User: What is the target, and where does this 64-residue minibinder sit on it?

Target sequence: MHESPVTFVSRDAVVLEGLLEKGTNKGAVVLLHPHPLYGGEMRNPVIKALKKAASEEGFTTLRFNFRGVGKSGGSYGEGIKEKEDLKGALDYLSSLGAERPFVVAGYSFGSIVAARTSREDQRIDMLVLVSPPLLMDGFEEVMAFKGPKLVIVGDRDDLCPLEKLEQWYRDLPEPKRLHIVESCDHFYSWGMHIAVTNPFKEFLRVFCGGNVS

Starting binder: MSQEKLEELADAKLKYGKGLNAESIRDLMKKMGYTSEEWFAFVLFLKFNGIEPAPPGSDSSSDN

A model of the two together, with the target as the first chain:
Amino acid sequence: MHESPVTFVSRDAVVLEGLLEKGTNKGAVVLLHPHPLYGGEMRNPVIKALKKAASEEGFTTLRFNFRGVGKSGGSYGEGIKEKEDLKGALDYLSSLGAERPFVVAGYSFGSIVAARTSREDQRIDMLVLVSPPLLMDGFEEVMAFKGPKLVIVGDRDDLCPLEKLEQWYRDLPEPKRLHIVESCDHFYSWGMHIAVTNPFKEFLRVFCGGNVS
Amino acid sequence: MSQEKLEELADAKLKYGKGLNAESIRDLMKKMGYTSEEWFAFVLFLKFNGIEPAPPGSDSSSDN
């Protein structure tokens, strides 16, 4: 399996770079990287782990650099304009004839963009939120999202305090899953990024109709 | 970045390094006119540089 460099445009005409790997007829996963101020970009270890897991399950995968990152045009949009980047990625997958479901998986900053866009683009069939910083505004948007949701959080992530996580997760509509990674901080330090793989594969298998082969 | 914003961020960093938790810093920065996005970027900056906030529930306001 081989990723190909691609370009596509955001809904507001910013040229974005990405890496595409076509899968089988399972669906497509769009992967959203963490905050660009800390070297966040499409090759982040958490993003790579999610991408590898999705490819092993037969999904088409698209990871891309948000506006102002790498070779992508434009400038940092504070987690607001990046909604147009995600919508553009979904337009691009549609133009390739990619099959549904469209799964959007975001890590940290990427989870903010995923959550905010889920109210605005009905093509998002499933959400995966890795270490959503629940102390920020915007995660109330997920309360309106009726599709399958996976939340993965480290138990040492103080941007997602346990009490706030429990309150917020309780109120999310089904179907939903929560996976807590023990002894894990916001950054998935010390190789902890591998811990996202099995919960994500199980989620895809359960909610995307399982691979019979 | 304006000089006023640099001084505000330096003050928040000093308080952060003195045991303020991430939520208390968020509340302080909101009162100073920063957005949630600016708070998030700032706390990530501190963590990336090895400056950890106080554990949840250890708000330094209890030390006043």
């Amino acid at each position: 399996m081989h990723e190909s460099p691609v370009t596509f445009v955001s809904r507001d005409a910013v040229v974005l770079e990405g890496l595409l790997e076509k899968g089988t007829n399972k669906g497509a996963v769009v992967l959203l990287h963490p905050h660009p101020l800390y070297g966040g970009e499409m090759r982040n270890p958490v993003i790579k782990a999610l991408k590898k897991a999705a490819s092993e399950e037969g999904f088409t995968t698209l990871r891309f650099n948000f506006r102002g990152v790498g070779k992508s045009g434009g400038s940092y949009g504070e987690g607001i304009k990046e909604k147009e980047d995600l919508k553009g990625a979904l337009d691009y997958l549609s133009s390739l004839g990619a099959e549904r479901p469209f799964v959007v998986a975001g890590y940290s900053f990427g989870s903010i963009v995923a959550a905010r866009t889920s109210r605005e683009d009905q093509r998002i069939d499933m959400l995966v939120l890795v270490s959503p910083p629940l102390l920020m505004d915007g995660f109330e948007e997920v309360m309106a999202f009726k599709g399958p949701k996976l939340v993965i959080v480290g138990d040492r992530d103080d941007l997602c305090p346990l009490e706030k996580l429990e309150q917020w997760y309780r109120d999310l509509p089904e179907p939903k899953r929560l996976h807590i990674v023990e002894s894990c901080d916001h950054f998935y330090s010390w190789g902890m990024h591998i811990a996202v793989t099995n919960p994500f594969k199980e989620f895809l298998r359960v909610f995307c109709g399982g691979n019979v082969s | 970045m304006s000089q006023e914003k640099l001084e505000e961020l330096a003050d928040a960093k000093l308080k952060y390094g003195k045991g303020l938790n991430a939520e208390s810093i968020r509340d302080l920065m909101k009162k100073m006119g920063y957005t949630s996005e600016e708070w998030f970027a700032f706390v990530l900056f501190l963590k990336f540089n090895g400056i950890e906030p106080a554990p949840p529930g250890s708000d330094s306001s209890s030390d006043n």

Model: The target is a KANL3/Tex30 alpha/beta hydrolase-like domain-containing protein from a Deltaproteobacteria bacterium. Its site consists mostly of loops, with hydrophobic residues such as Leu135, Met136, Leu159 and Phe187 alongside charged Arg116, Asp137 and Asp158. All structures and binding effects here are computed predictions, not experimental results.

Each trial edits the template, meaning the best design so far, and is compared with it. Edited residues belong to the binder, and the partners they touch belong to the target.

User: What does F45H do?

Model: Phe45, in helix 3, rests against the target's Tyr38. Predicted binding is essentially unchanged, so the template stays. Histidine keeps that contact and adds a backbone hydrogen bond to Tyr38, suggesting that either ring serves here.

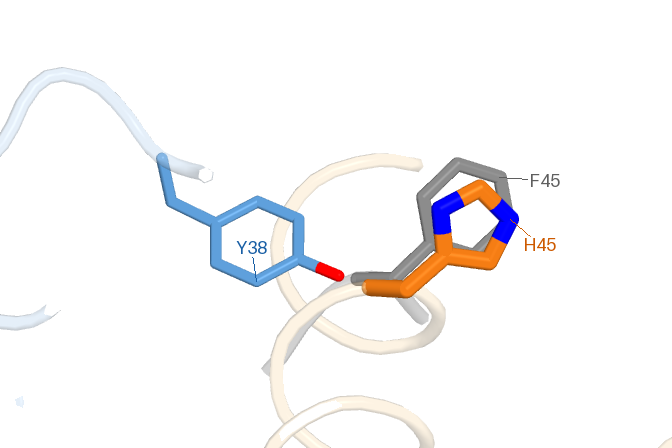
F45H beside target Tyr38, with the old side chain gray, the new one orange and target residues blue. Dashes in these pictures mark polar contacts in a single prediction; the text counts only contacts that most of the models share.

User: What about E23D, S36A and E37Y together?

Model: Glu23 in helix 2 touches Leu135. In helix 3, Ser36 meets Asp137, while Glu37 lies against Met136 and forms a salt bridge with Arg116. Computed binding goes down sharply, leaving no reliable placement for the binder. Losing the charge pair may contribute, but the trial cannot separate the edits.

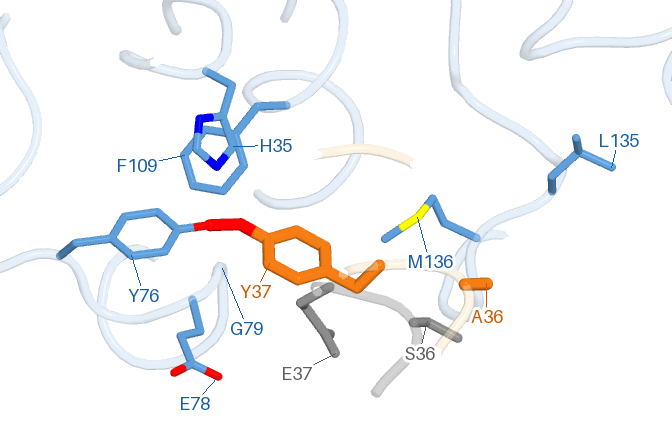
E37Y and S36A, with target residues including Tyr76, Glu78 and Met136.

User: And E23L, E37N and F40L?

Model: Besides the same glutamates, this changes Phe40 in helix 3, which nestles among the target's His35, Phe109, Ile112, Pro133, Met136 and Leu159. Predicted binding is greatly reduced, and the new contacts are uncertain. Leucine may underfill this largely hydrophobic pocket, and asparagine lacks the charge to pair with Arg116.

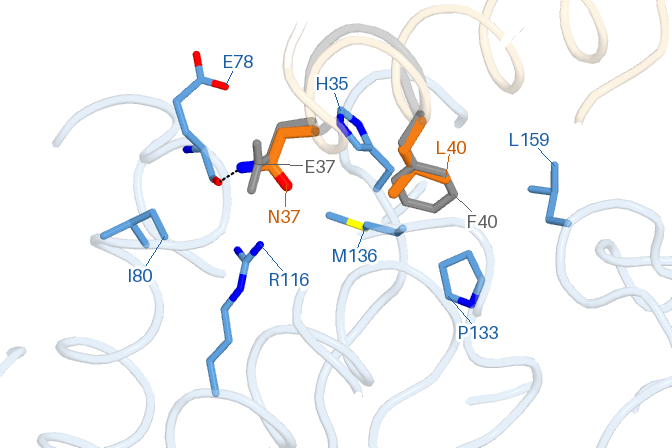
F40L and E37N, with target residues including Arg116, Pro133 and Met136.

User: How does A22F fare?

Model: Ala22, in helix 2, only grazes Leu135, Asp158 and Leu159. Predicted binding is about unchanged, and the edit is not kept. The ring settles against Asp158 and Leu159, but the binder's Lys47 loses its Leu159 contact, so gain and loss may cancel.

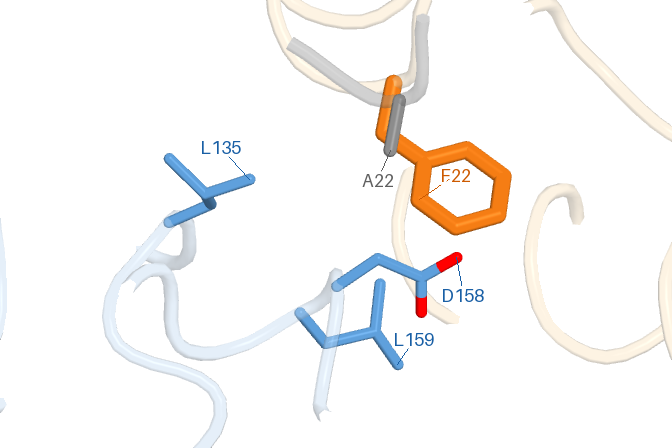
A22F with target Leu135, Asp158 and Leu159.

User: What happens with A22G, R26K and F48Y?

Model: Ala22 makes those glancing contacts. Arg26, also in helix 2, leans on Leu135 and hydrogen-bonds to its backbone, and Phe48 in helix 3 touches Tyr38. Computed binding goes down steeply, with no dependable bound arrangement. Glycine could loosen the helix and lysine could miss the hydrogen bond, though neither is tested alone.

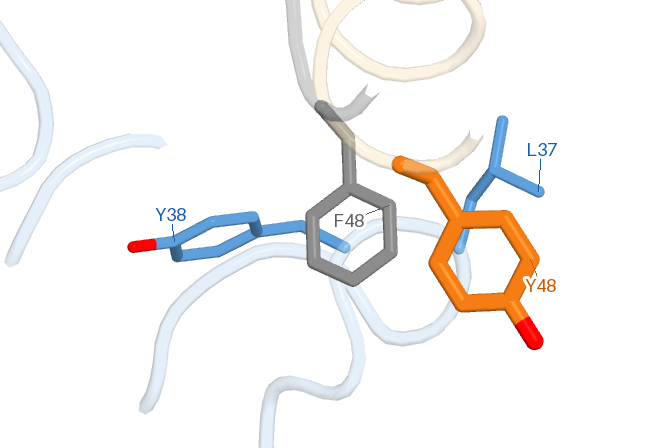
F48Y with target Leu37 and Tyr38.

User: And A41Y alone?

Model: Ala41, in helix 3, hydrogen-bonds through its backbone to Tyr38. Predicted binding is greatly reduced, and the binder's position becomes uncertain. There is probably too little room for a large ring so close to the target.

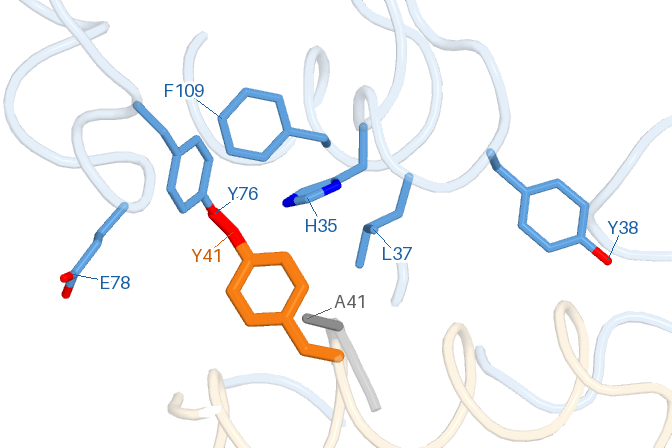
A41Y, with target residues including His35, Leu37 and Tyr38.

User: What do K30E, L44A and K47N do?

Model: Lys30, in helix 2, has no consistent partner. In helix 3, Leu44 touches His35, Tyr38 and Phe187, while Lys47 pairs with Asp158 and lies along Leu159 and Phe187. Computed binding goes down heavily, and no trustworthy complex emerges. Removing hydrophobic bulk and a salt bridge together is a plausible cause.

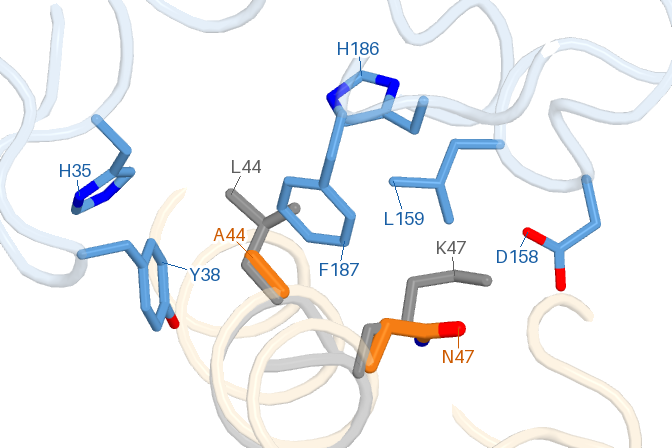
L44A and K47N overlaid on the earlier design's pose, with target residues including His35, Asp158 and Phe187.

User: What about F48K?

Model: Phe48 rests on the target's Tyr38. Predicted binding is improved, and this design becomes the template. Lysine still touches Tyr38, while the binder's Leu44 stops doing so. The ring appears dispensable, but the contacts do not explain the gain.

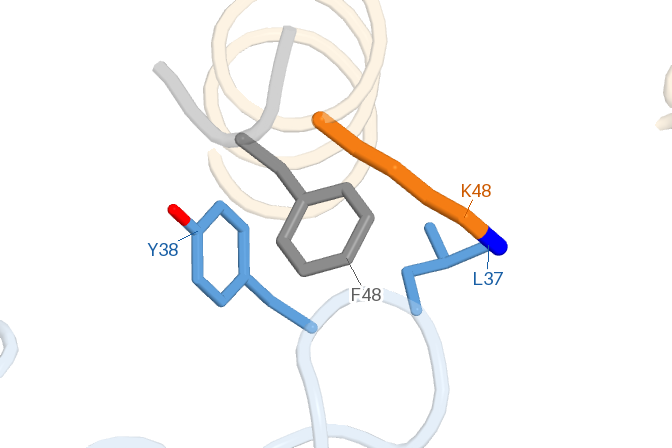
F48K with target Leu37 and Tyr38.

User: How does E37Q compare?

Model: Glu37 touches Met136 and forms the salt bridge with Arg116. Computed binding goes down, so glutamate stays. Glutamine keeps the Met136 contact and hydrogen-bonds to Tyr76 and the Glu78 backbone, but leaves Arg116. Since the side chains are similar in size, the missing charge is the likely cause.

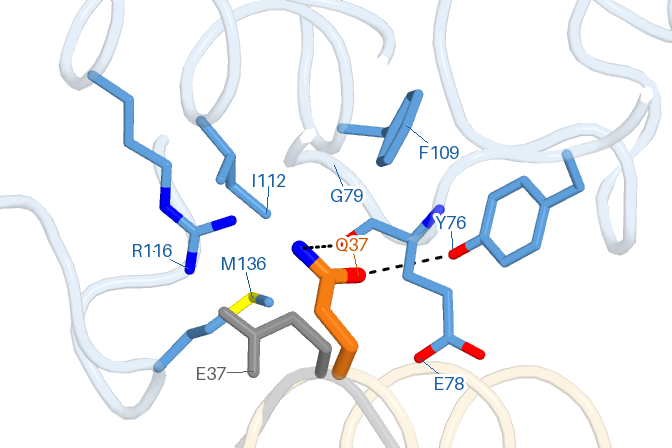
E37Q, with target residues including Tyr76, Glu78 and Arg116.

User: And K30Y, F40P and V43Y?

Model: Lys30 brushes Asp137, Phe40 occupies its pocket, and Val43 in helix 3 touches Leu159. Predicted binding is reduced by a wide margin, with no clear docking position. Proline removes the aromatic ring and tends to break helices, although either tyrosine could also contribute.

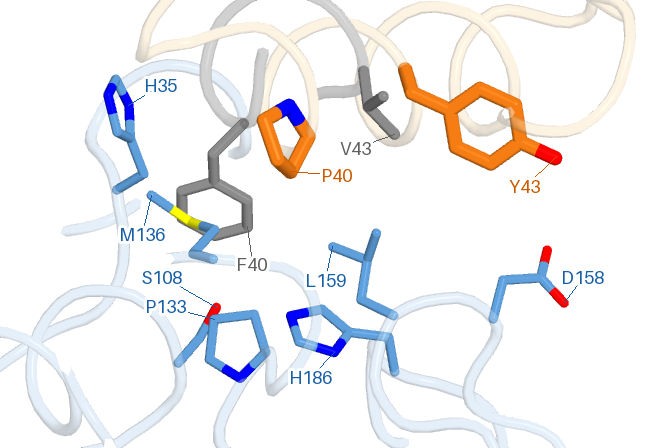
F40P and V43Y, with target residues including Pro133, Met136 and Leu159.

User: What comes of K13F, G19D and L46M?

Model: Lys13 is in helix 1, Gly19 in a loop and Leu46 in helix 3, all without lasting target contact. Computed binding goes up substantially, and all three edits join F48K in the template. The new residues do not engage the target either, but the binder's Lys30 gains a salt bridge with Asp137. An indirect effect on the binder's fold or seating is possible, and no single edit can be credited.

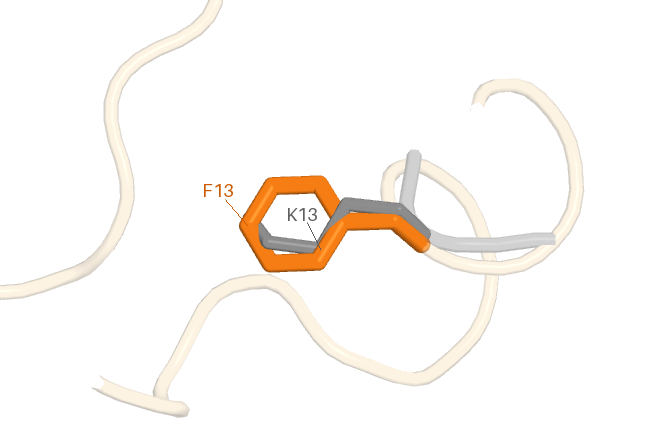
K13F, with no target residue near enough to draw.

User: What about A41Q, K47V and K48F?

Model: In this template, Ala41 skims His35 and Leu37, Lys48 skims Leu37, and Lys47 holds Asp158, Leu159 and Phe187. Predicted binding is strongly reduced. Gln41 meets Leu37, Phe48 meets Tyr38 and Phe187, and Val47 retains only Phe187. The binder's Glu37 gains hydrogen bonds to His35 and Tyr76, but its Lys30 and Ser36 release Asp137. The lost links to both target aspartates probably outweigh the additions.

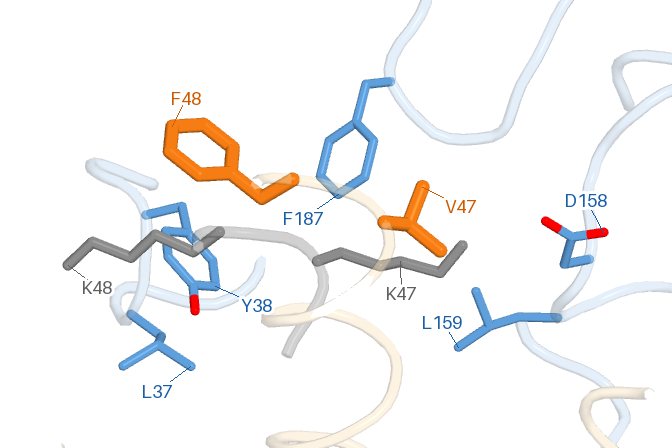
K47V and K48F, with target residues including Tyr38, Asp158 and Phe187.

User: And M32A, E37N and K47Y?

Model: Met32, in helix 2, has no regular partner, while Glu37 and Lys47 pair with Arg116 and Asp158. Here computed binding goes down. Ala32 stays out of the interface, Asn37 hydrogen-bonds to Arg116 and the Glu78 backbone, and Tyr47 hydrogen-bonds to Asp158 while touching Tyr38 and Phe187. Neutral hydrogen bonds seem weaker substitutes for the salt bridges, even though the binder's Glu52 no longer sits near the like-charged Asp158.

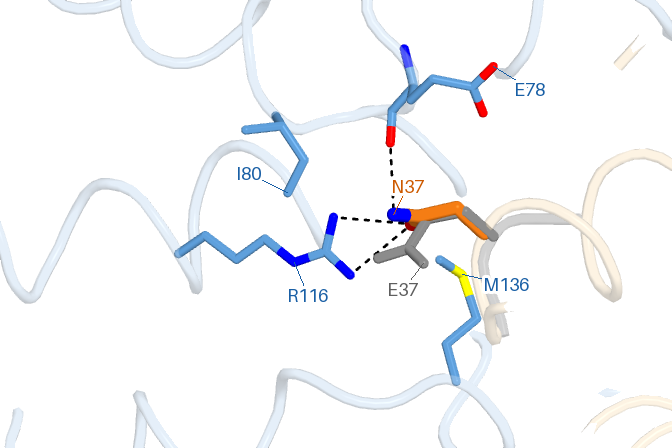
E37N with target Glu78, Ile80, Arg116 and Met136.

User: How do S36F, A41N and E52R fare?

Model: Ser36 touches Met136 and Asp137, hydrogen-bonding to the latter's backbone. Ala41 grazes His35 and Leu37, and Glu52, in a loop, lies near Asp158. Predicted binding is greatly reduced. Phe36 keeps the packing without the hydrogen bond, Asn41 just reaches Leu37, and Arg52 finds no stable partner. The binder's Phe40 and Leu44 regain Ile112 and Tyr38, respectively, but its Lys30 loses Asp137. Disrupted polar contacts around that aspartate may explain the drop.

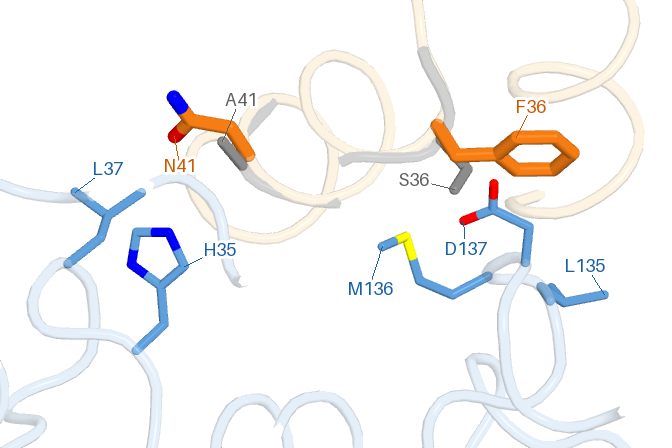
S36F and A41N, with target residues including Leu37, Met136 and Asp137.

User: What does F40V do?

Model: Phe40 sits among the target's His35, Phe109, Pro133, Met136 and Leu159. Computed binding goes down sharply, and the binder cannot be placed reliably. Valine is probably too small for the pocket, consistent with the combined trials containing leucine or proline here.

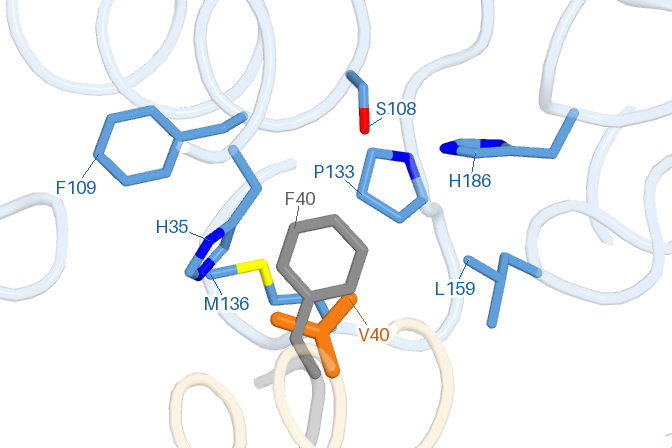
F40V, with target residues including His35, Phe109, Met136 and Leu159.

User: Which design is best overall, and what does this target want?

Model: The best carries K13F, G19D, L46M and F48K, and its predicted binding is greatly improved over the start, with a confidently modelled interface.

Final binder: MSQEKLEELADAFLKYGKDLNAESIRDLMKKMGYTSEEWFAFVLFMKKNGIEPAPPGSDSSSDN

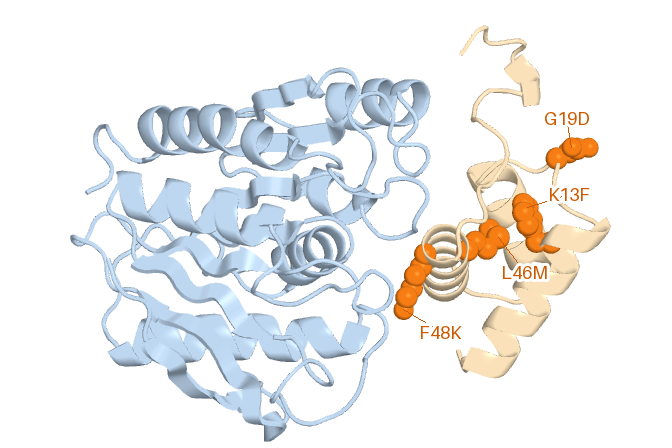
The final complex, with the target pale blue, the binder pale orange and side chains that differ from the start as orange spheres.

The predictions favor a hydrophobic face on binder helix 3, centred on an aromatic Phe40. Around it, Trp39, Val43 and Leu44 cover the target's Leu135, Met136, Leu159 and Phe187, while Glu23 and Arg26 from helix 2 meet Leu135.

They also favor complementary charges around that face: an acid at binder position 37 for Arg116, and lysines at 47 and 30 for Asp158 and Asp137, with a small, polar Ser36 bonding to the Asp137 backbone. Of these, only Glu37 is tested alone. Binder position 48 does better with lysine than phenylalanine, positions 22 and 45 tolerate some change, and residues outside the interface are worth exploring.

The predictions weigh against shrinking Phe40, adding bulk at Ala41, or trading the salt bridges for neutral contacts.